The binding site on this Chloroflexota nogalonic acid methyl ester cyclase (aklanonic acid methyl ester cyclase) poses a mixed chemical problem. Aromatic and aliphatic side chains lie among charged ones, across helices, strands and loops, so a binder must cover nonpolar surface without stranding polar groups.

Target sequence: MSLEENKAVARRYFEDAPFNPAACDEIFAPSFQFHAIVHTGVTPQTVESNPQSEQAAYEQHQAIWGGWHFQIEEMIAEGDRVMVRWTSHGTHQGEFNGLPPTGTYTTNSGINIFRIVDGKIIEVWDIYDRLWAWQQLGVLPEIKEALAKRREELLAQQGQPTA

Starting design, an 87-residue minibinder: SRFFEEYTDVDYELEKARKLAPTGKPLRVLYIALKDGGKKAVMRFYPNVRVALKDDKFIIFDSKGKELVAIPESDIAALVVTPQKPQ

Predicted complex (target, then binder):
């Protein structure tokens, strides 16, 4: 496969499948590895996935995030790999993990690396700004506030006045 | 954003399933991943099923009532369950 054909497959992941989840049968291998670059320990970082699970995931994202879409900011291909830097958009209109819809317009940024063989994705690495994701929804505090609170706690433990 | 798929509260999703199971209405199990000592997990999708929670197990039945799988609740690493018509 040419680098341009590999880029075209990666482009469909962001620009086609969100609006046409059936495209997952065309762009994903029947079994592939998905790596979330995350250290929370809540969900497995690496899973074996498949087109049917990915189609369901795209459909669920459409239900939760109104106007859900991506903008590709940059794409680089070499060998069997494509890297994509992206921006995402979506309005929080559906429930997830018990959080009722907040109506918040959200944005995020991330990077994916894809391995593509014979026109199909066989491996994915995914990272995005998870801190910003939770902060936008009011689940986590702003860093400035969290730091001030932690500083006060530590100084009080040492018997020092809070600054 | 793939945010939703990586952050599931399994206890919340099991409780949601407990509330939905008695309705007898069809459900989707969008994915379920099993603990494997933190090493490997496999995503599974069940598009038109019924579920039961019994004896600390999550049990999936097809539309004809045949048991497809029974998984100890403690073995579940990730789970998302929805009605056929999501909110």
């Amino acid at each position: 496969m040419s680098l341009e054909e590999n880029k075209a497959v990666a482009r469909r992941y962001f620009e086609d499948a969100p609006f046409n989840p059936a495209a997952c049968d065309e762009i994903f291998a029947p079994s592939f590895q998905f790596h979330a670059i995350v250290h929370t320990g809540v969900t497995p970082q690496t899973v074996e996935s498949n087109p049917q699970s990915e189609q369901a995931a795209y459909e669920q994202h459409q239900a939760i995030w109104g106007g859900w879409h991506f903008q590709i900011e940059e794409m680089i291909a070499e060998g069997d790999r494509v890297m994509v830097r992206w921006t995402s958009h979506g309005t929080h209109q559906g429930e997830f993990n018990g959080l009722p819809p907040t109506g918040t317009y959200t944005t995020n940024s991330g990077i994916n690396i894809f391995r593509i063989v014979d026109g199909k994705i066989i491996e994915v690495w995914d990272i995005y700004d998870r801190l910003w994701a939770w902060q936008q929804l009011g689940v986590l505090p702003e860093i400035k506030e969290a730091l001030a609170k932690r500083r006060e706690e530590l100084l009080a433990q040492q018997g020092q006045p809070t600054a | 954003s793939r945010f939703f798929e990586e952050y599931t509260d399994v206890d919340y999703e099991l409780e949601k399933a407990r509330k939905l199971a008695p309705t007898g209405k069809p459900l989707r199990v969008l994915y379920i991943a099993l603990k494997d000592g933190g090493k490997k997990a496999v995503m599974r999708f069940y598009p038109n099923v019924r579920v039961a929670l019994k004896d600390d197990k999550f049990i999936i039945f097809d539309s004809k009532g045949k048991e497809l799988v029974a998984i100890p609740e403690s073995d579940i690493a990730a789970l998302v369950v929805t009605p056929q018509k999501p909110q």

None of these binders has been made or assayed; all structures and binding effects are computed.

## Variant 1: M43K

Binder M43, in strand 2, packs against target V47 and S49 and forms a backbone hydrogen bond with target E48. The M43K variant looks like a worse predicted binder than the current lead, here the starting design. No reliable pose emerges, so new contacts cannot be assigned. A charge may be poorly accommodated beside target V47, and M43 stays.

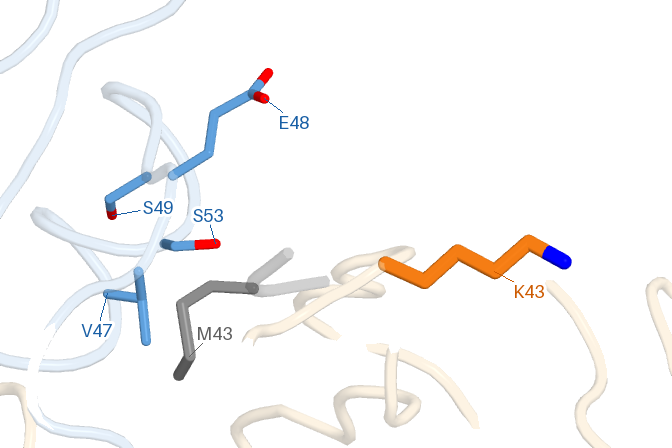
M43K laid onto the earlier pose near target V47, E48 and S49, with the old side chain gray, the new one orange and target residues blue. Throughout, dashed lines are the polar contacts of just the one model drawn; the description keeps to bonds found in a majority of the models.

## Variant 2: F4H

Binder F4, in the N-terminal loop, contacts target Q60, I64 and F96. Versus the current lead, F4H is predicted to bind about equally well. The histidine sits elsewhere, against target F34 and E54, and hydrogen-bonds to the latter, while binder F3 also changes partners. Rearrangement of the loop may offset the lost packing. The edit is not kept.

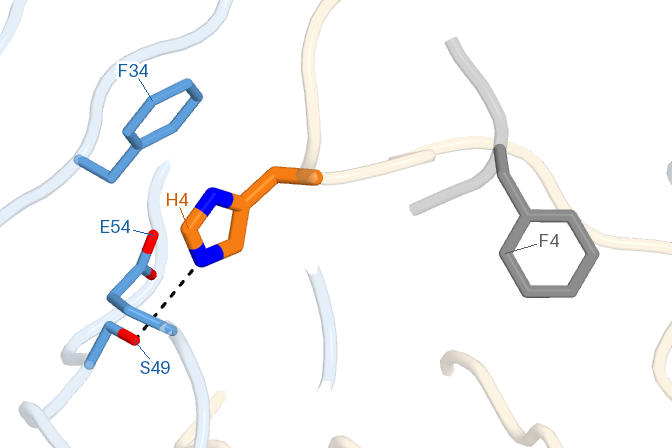
F4H near target F34, S49 and E54, with the old binder laid onto the new pose.

## Variant 3: F4L

F4L replaces the same ring, which touches target Q60, I64 and F96, with a branched aliphatic group. For binding to the target, the edit is predicted to be inconsequential. Leucine retains these partners and adds target H61 and W65, suggesting that aromaticity is unnecessary here. F4 remains.

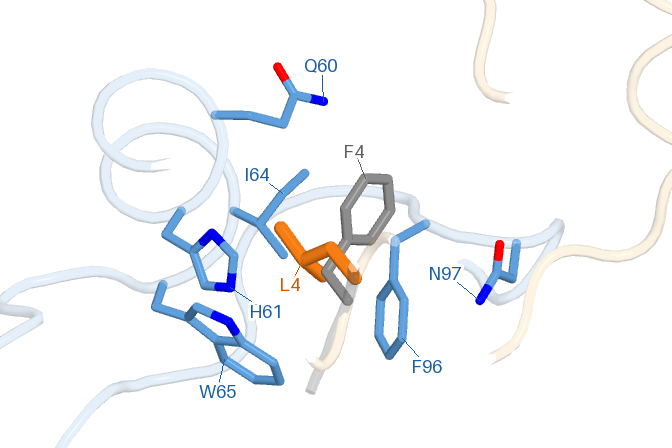
F4L among target Q60, H61, I64, W65 and F96.

## Variant 4: S1L

Binder S1 begins the loop and hydrogen-bonds through its backbone to target H61. The S1L variant looks like a better predicted binder than the current lead and replaces it. Leucine packs against target Y13, A57, Y58, H61 and W68, with a backbone hydrogen bond to target E54. Elsewhere, binder R2 loses its salt bridge to target E54, and binder Y31 gains contact with target V47. Filling the aromatic pocket may help in this background, but its effect cannot be separated from these shifts.

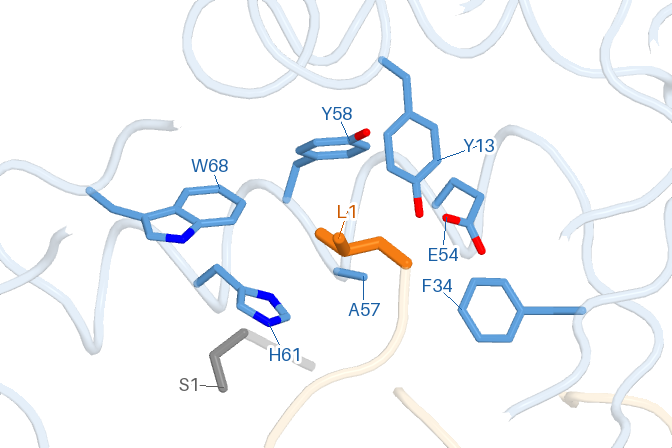
S1L near target Y13, A57, Y58, H61 and W68, with the old binder laid onto the new pose.

## Variant 5: K85P

Binder K85, in the C-terminal tail, only grazes target E59. Versus the current lead, K85P is expected to bind about as well. Proline makes no persistent target contact, and the lysine probably had little to lose. The edit is not adopted.

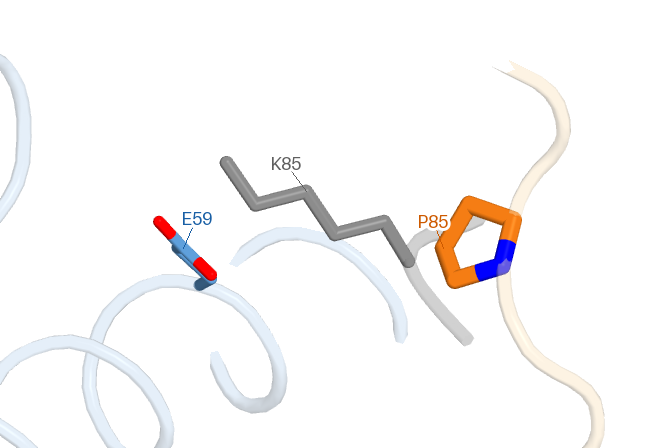
K85P near target E59.

## Variant 6: Y31L

Binder Y31, in strand 1, rests against target V47. For binding to the target, Y31L is predicted to be highly beneficial, and the variant becomes the current lead. Leucine itself makes no lasting target contact, but its neighbours do: binder I32 now packs against target V47, and binder L30 trades target Q60 for S53 and A57. Removing the bulky ring may let the strand settle more closely against the target.

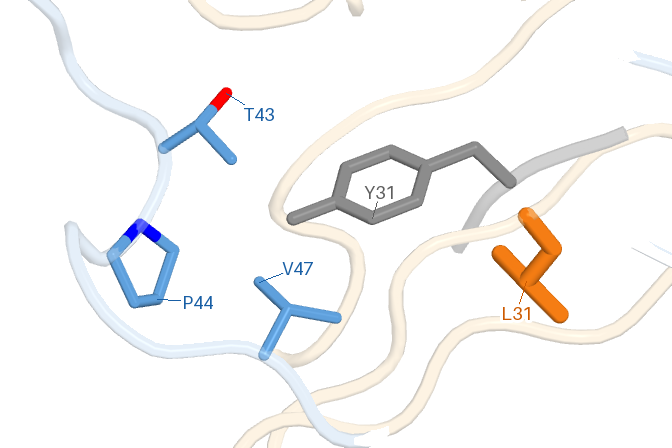
Y31L near target T43, P44 and V47.

## Variant 7: F45V

Binder F45, in strand 2, lies against target Q52, S53 and A56, with a backbone hydrogen bond to S53. The F45V variant looks like neither a better nor a worse predicted binder than the current lead. Valine preserves all these contacts, so a small nonpolar group apparently suffices on this helix face. F45 is retained.

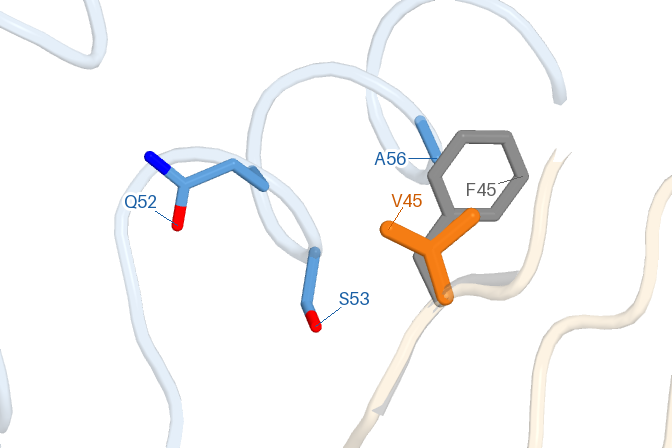
F45V against target Q52, S53 and A56.

## Variant 8: R28I

Binder R28, in strand 1, forms a salt bridge with target E59. Versus the current lead, R28I has about the same predicted affinity. Isoleucine packs against target Q60, and a salt bridge appears between binder K16 and target E95. The original ion pair may be dispensable or compensated. The lead is unchanged.

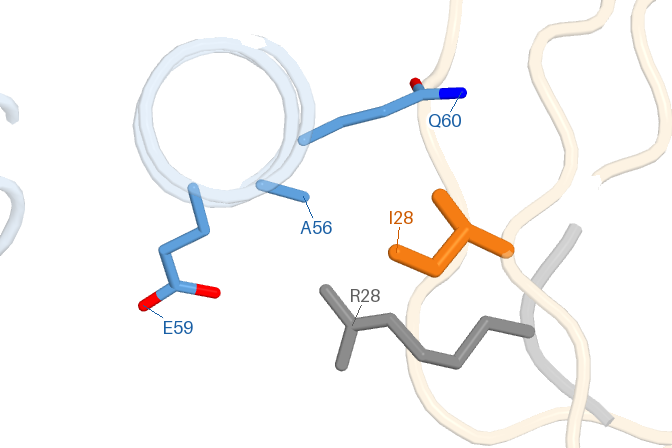
R28I near target A56, E59 and Q60.

## Variant 9: F3S

In the current lead, binder F3 contacts target H61, W65 and Y128. For binding to the target, F3S is predicted to make little difference. Serine merely brushes target Y128, and the contacts do not explain why losing so much aromatic packing is tolerated. The edit is set aside.

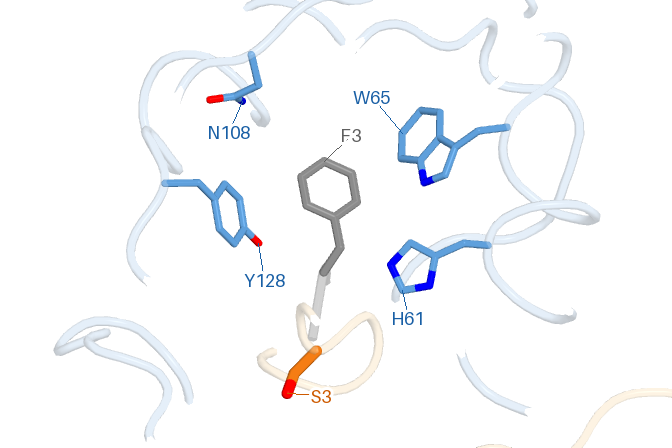
F3S near target H61, W65 and Y128.

## Variant 10: F4Y

Binder F4 now lies against target W65, F96, A133 and W134, with a backbone hydrogen bond to target Y128. The F4Y variant looks on a par with the current lead in predicted binding. Tyrosine instead contacts target A57, Q60 and H61, and its backbone bonds to target N97. As with histidine and leucine, the loop appears to have comparable alternative arrangements. F4 stays.

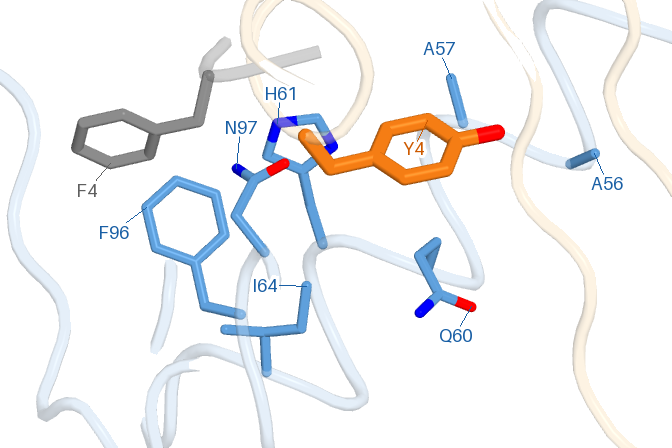
F4Y near target A57, Q60, H61 and N97.

## Variant 11: E6L

Binder E6, also in the loop, forms a salt bridge with target R130, a hydrogen bond with target Y128 and backbone hydrogen bonds with target V42 and T43. Versus the current lead, E6L is predicted to bind equally well. Leucine loses this network and scarcely reaches target Q60. The cost of stripping water from glutamate may cancel much of what its bonds provide. The edit is not carried forward.

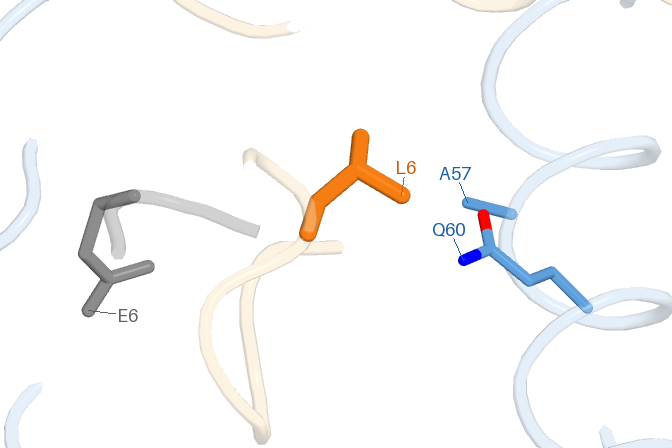
E6L near target A57 and Q60, with the old binder laid onto the new pose.

## Variant 12: Y7F

Binder Y7, the next loop residue, packs against target G41, R130 and W134. For binding to the target, Y7F is computed to be essentially neutral. Phenylalanine keeps only the W134 contact, which suggests that the hydroxyl adds little. Y7 remains.

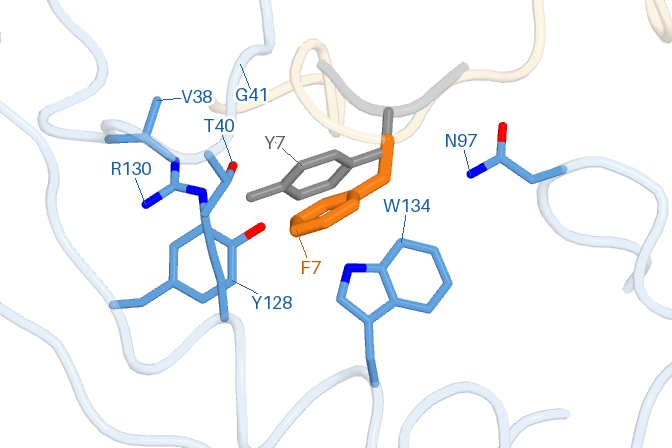
Y7F near target G41, R130 and W134.

## Variant 13: E5M

Binder E5, in the same loop, has only marginal contact with target T43, A57 and H61. The E5M variant looks like a better predicted binder than the current lead and takes its place. Methionine only skims target T43, while binder F4 gains target A57 and H61 and loses F96. These contacts offer no clear explanation, although removing a negative charge near a site with several acidic residues may help.

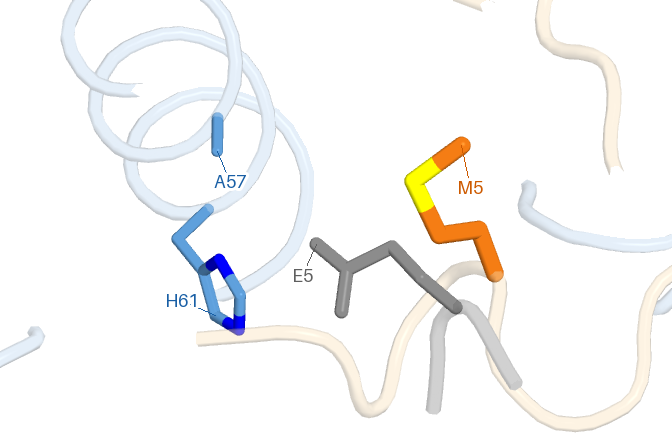
E5M near target A57 and H61.

## Variant 14: L1V

Binder L1 sits among target Y13, Y58, H61 and W68. Versus the current lead, L1V is expected to bind similarly. Valine contacts target A57, Y58, H61 and W68 and makes a backbone hydrogen bond to Y13, so the pocket seems to accept a shorter side chain. L1 is kept.

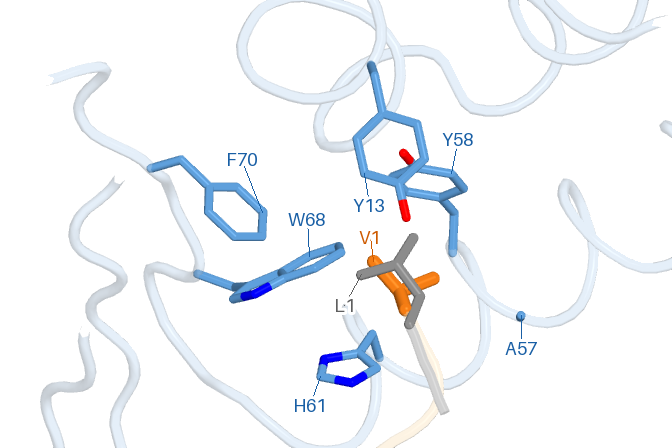
L1V among target Y13, A57, Y58, H61 and W68.

## Variant 15: L1S

L1S restores the original serine in place of the leucine that packs against target Y13, Y58, H61 and W68. For binding to the target, the edit is predicted to be inconsequential. Serine gives up the packing but forms backbone hydrogen bonds to target Y13 and H61. Leucine's earlier advantage thus appears to depend on the background, which now includes Y31L and E5M. The lead is unchanged.

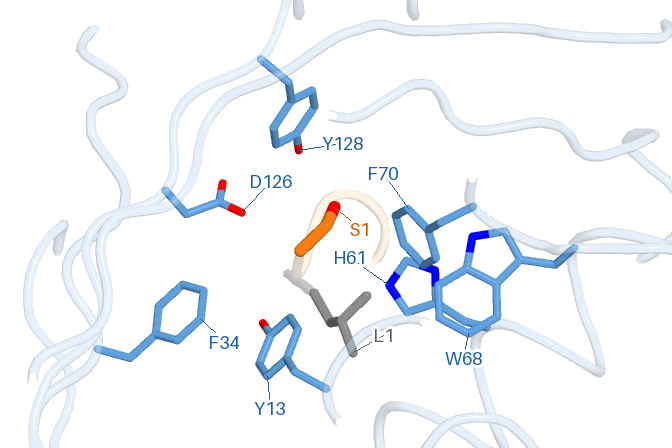
L1S near target Y13, H61 and W68.

## What the predictions favor

The best design is variant 13, which carries S1L, E5M and Y31L. It is predicted to bind far better than the starting design, with a confidently modelled interface.

Final sequence: LRFFMEYTDVDYELEKARKLAPTGKPLRVLLIALKDGGKKAVMRFYPNVRVALKDDKFIIFDSKGKELVAIPESDIAALVVTPQKPQ

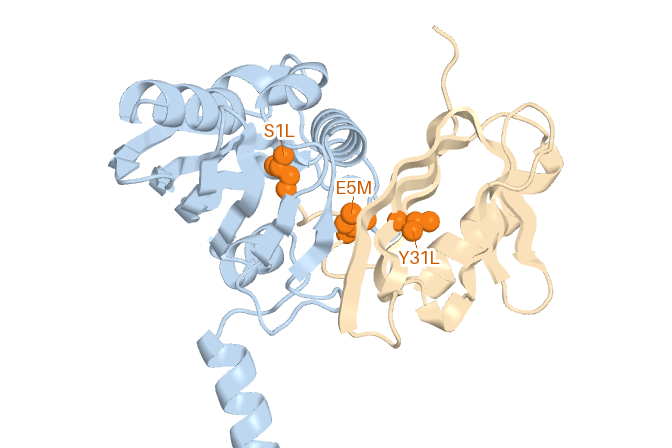
The final complex, with the target pale blue, the binder pale orange and the side chains that differ from the start as orange spheres.

The predictions favor a binder whose strand 2 pairs with the target backbone at E48, through binder A41 and M43. Methionine is preferred to lysine at position 43, the only substitution predicted to be harmful. Nonpolar binder residues 30, 32, 34 and 45 cover target P44, V47 and the helix face around S53 and A56, with valine sufficient at 45. The largest predicted gain comes from leucine in place of tyrosine at binder position 31, apparently by letting its neighbours fit.

The binder's N-terminal loop supplies the other main contact surface, with L1, F3, F4 and Y7 against the target's aromatic residues. None of these side chains is individually required in the backgrounds examined, nor are the salt bridges of binder E6 and R28. At binder position 5, methionine is favored over glutamate. The features to avoid are therefore lysine at 43, a bulky ring at 31 and, more tentatively, a negative charge at 5.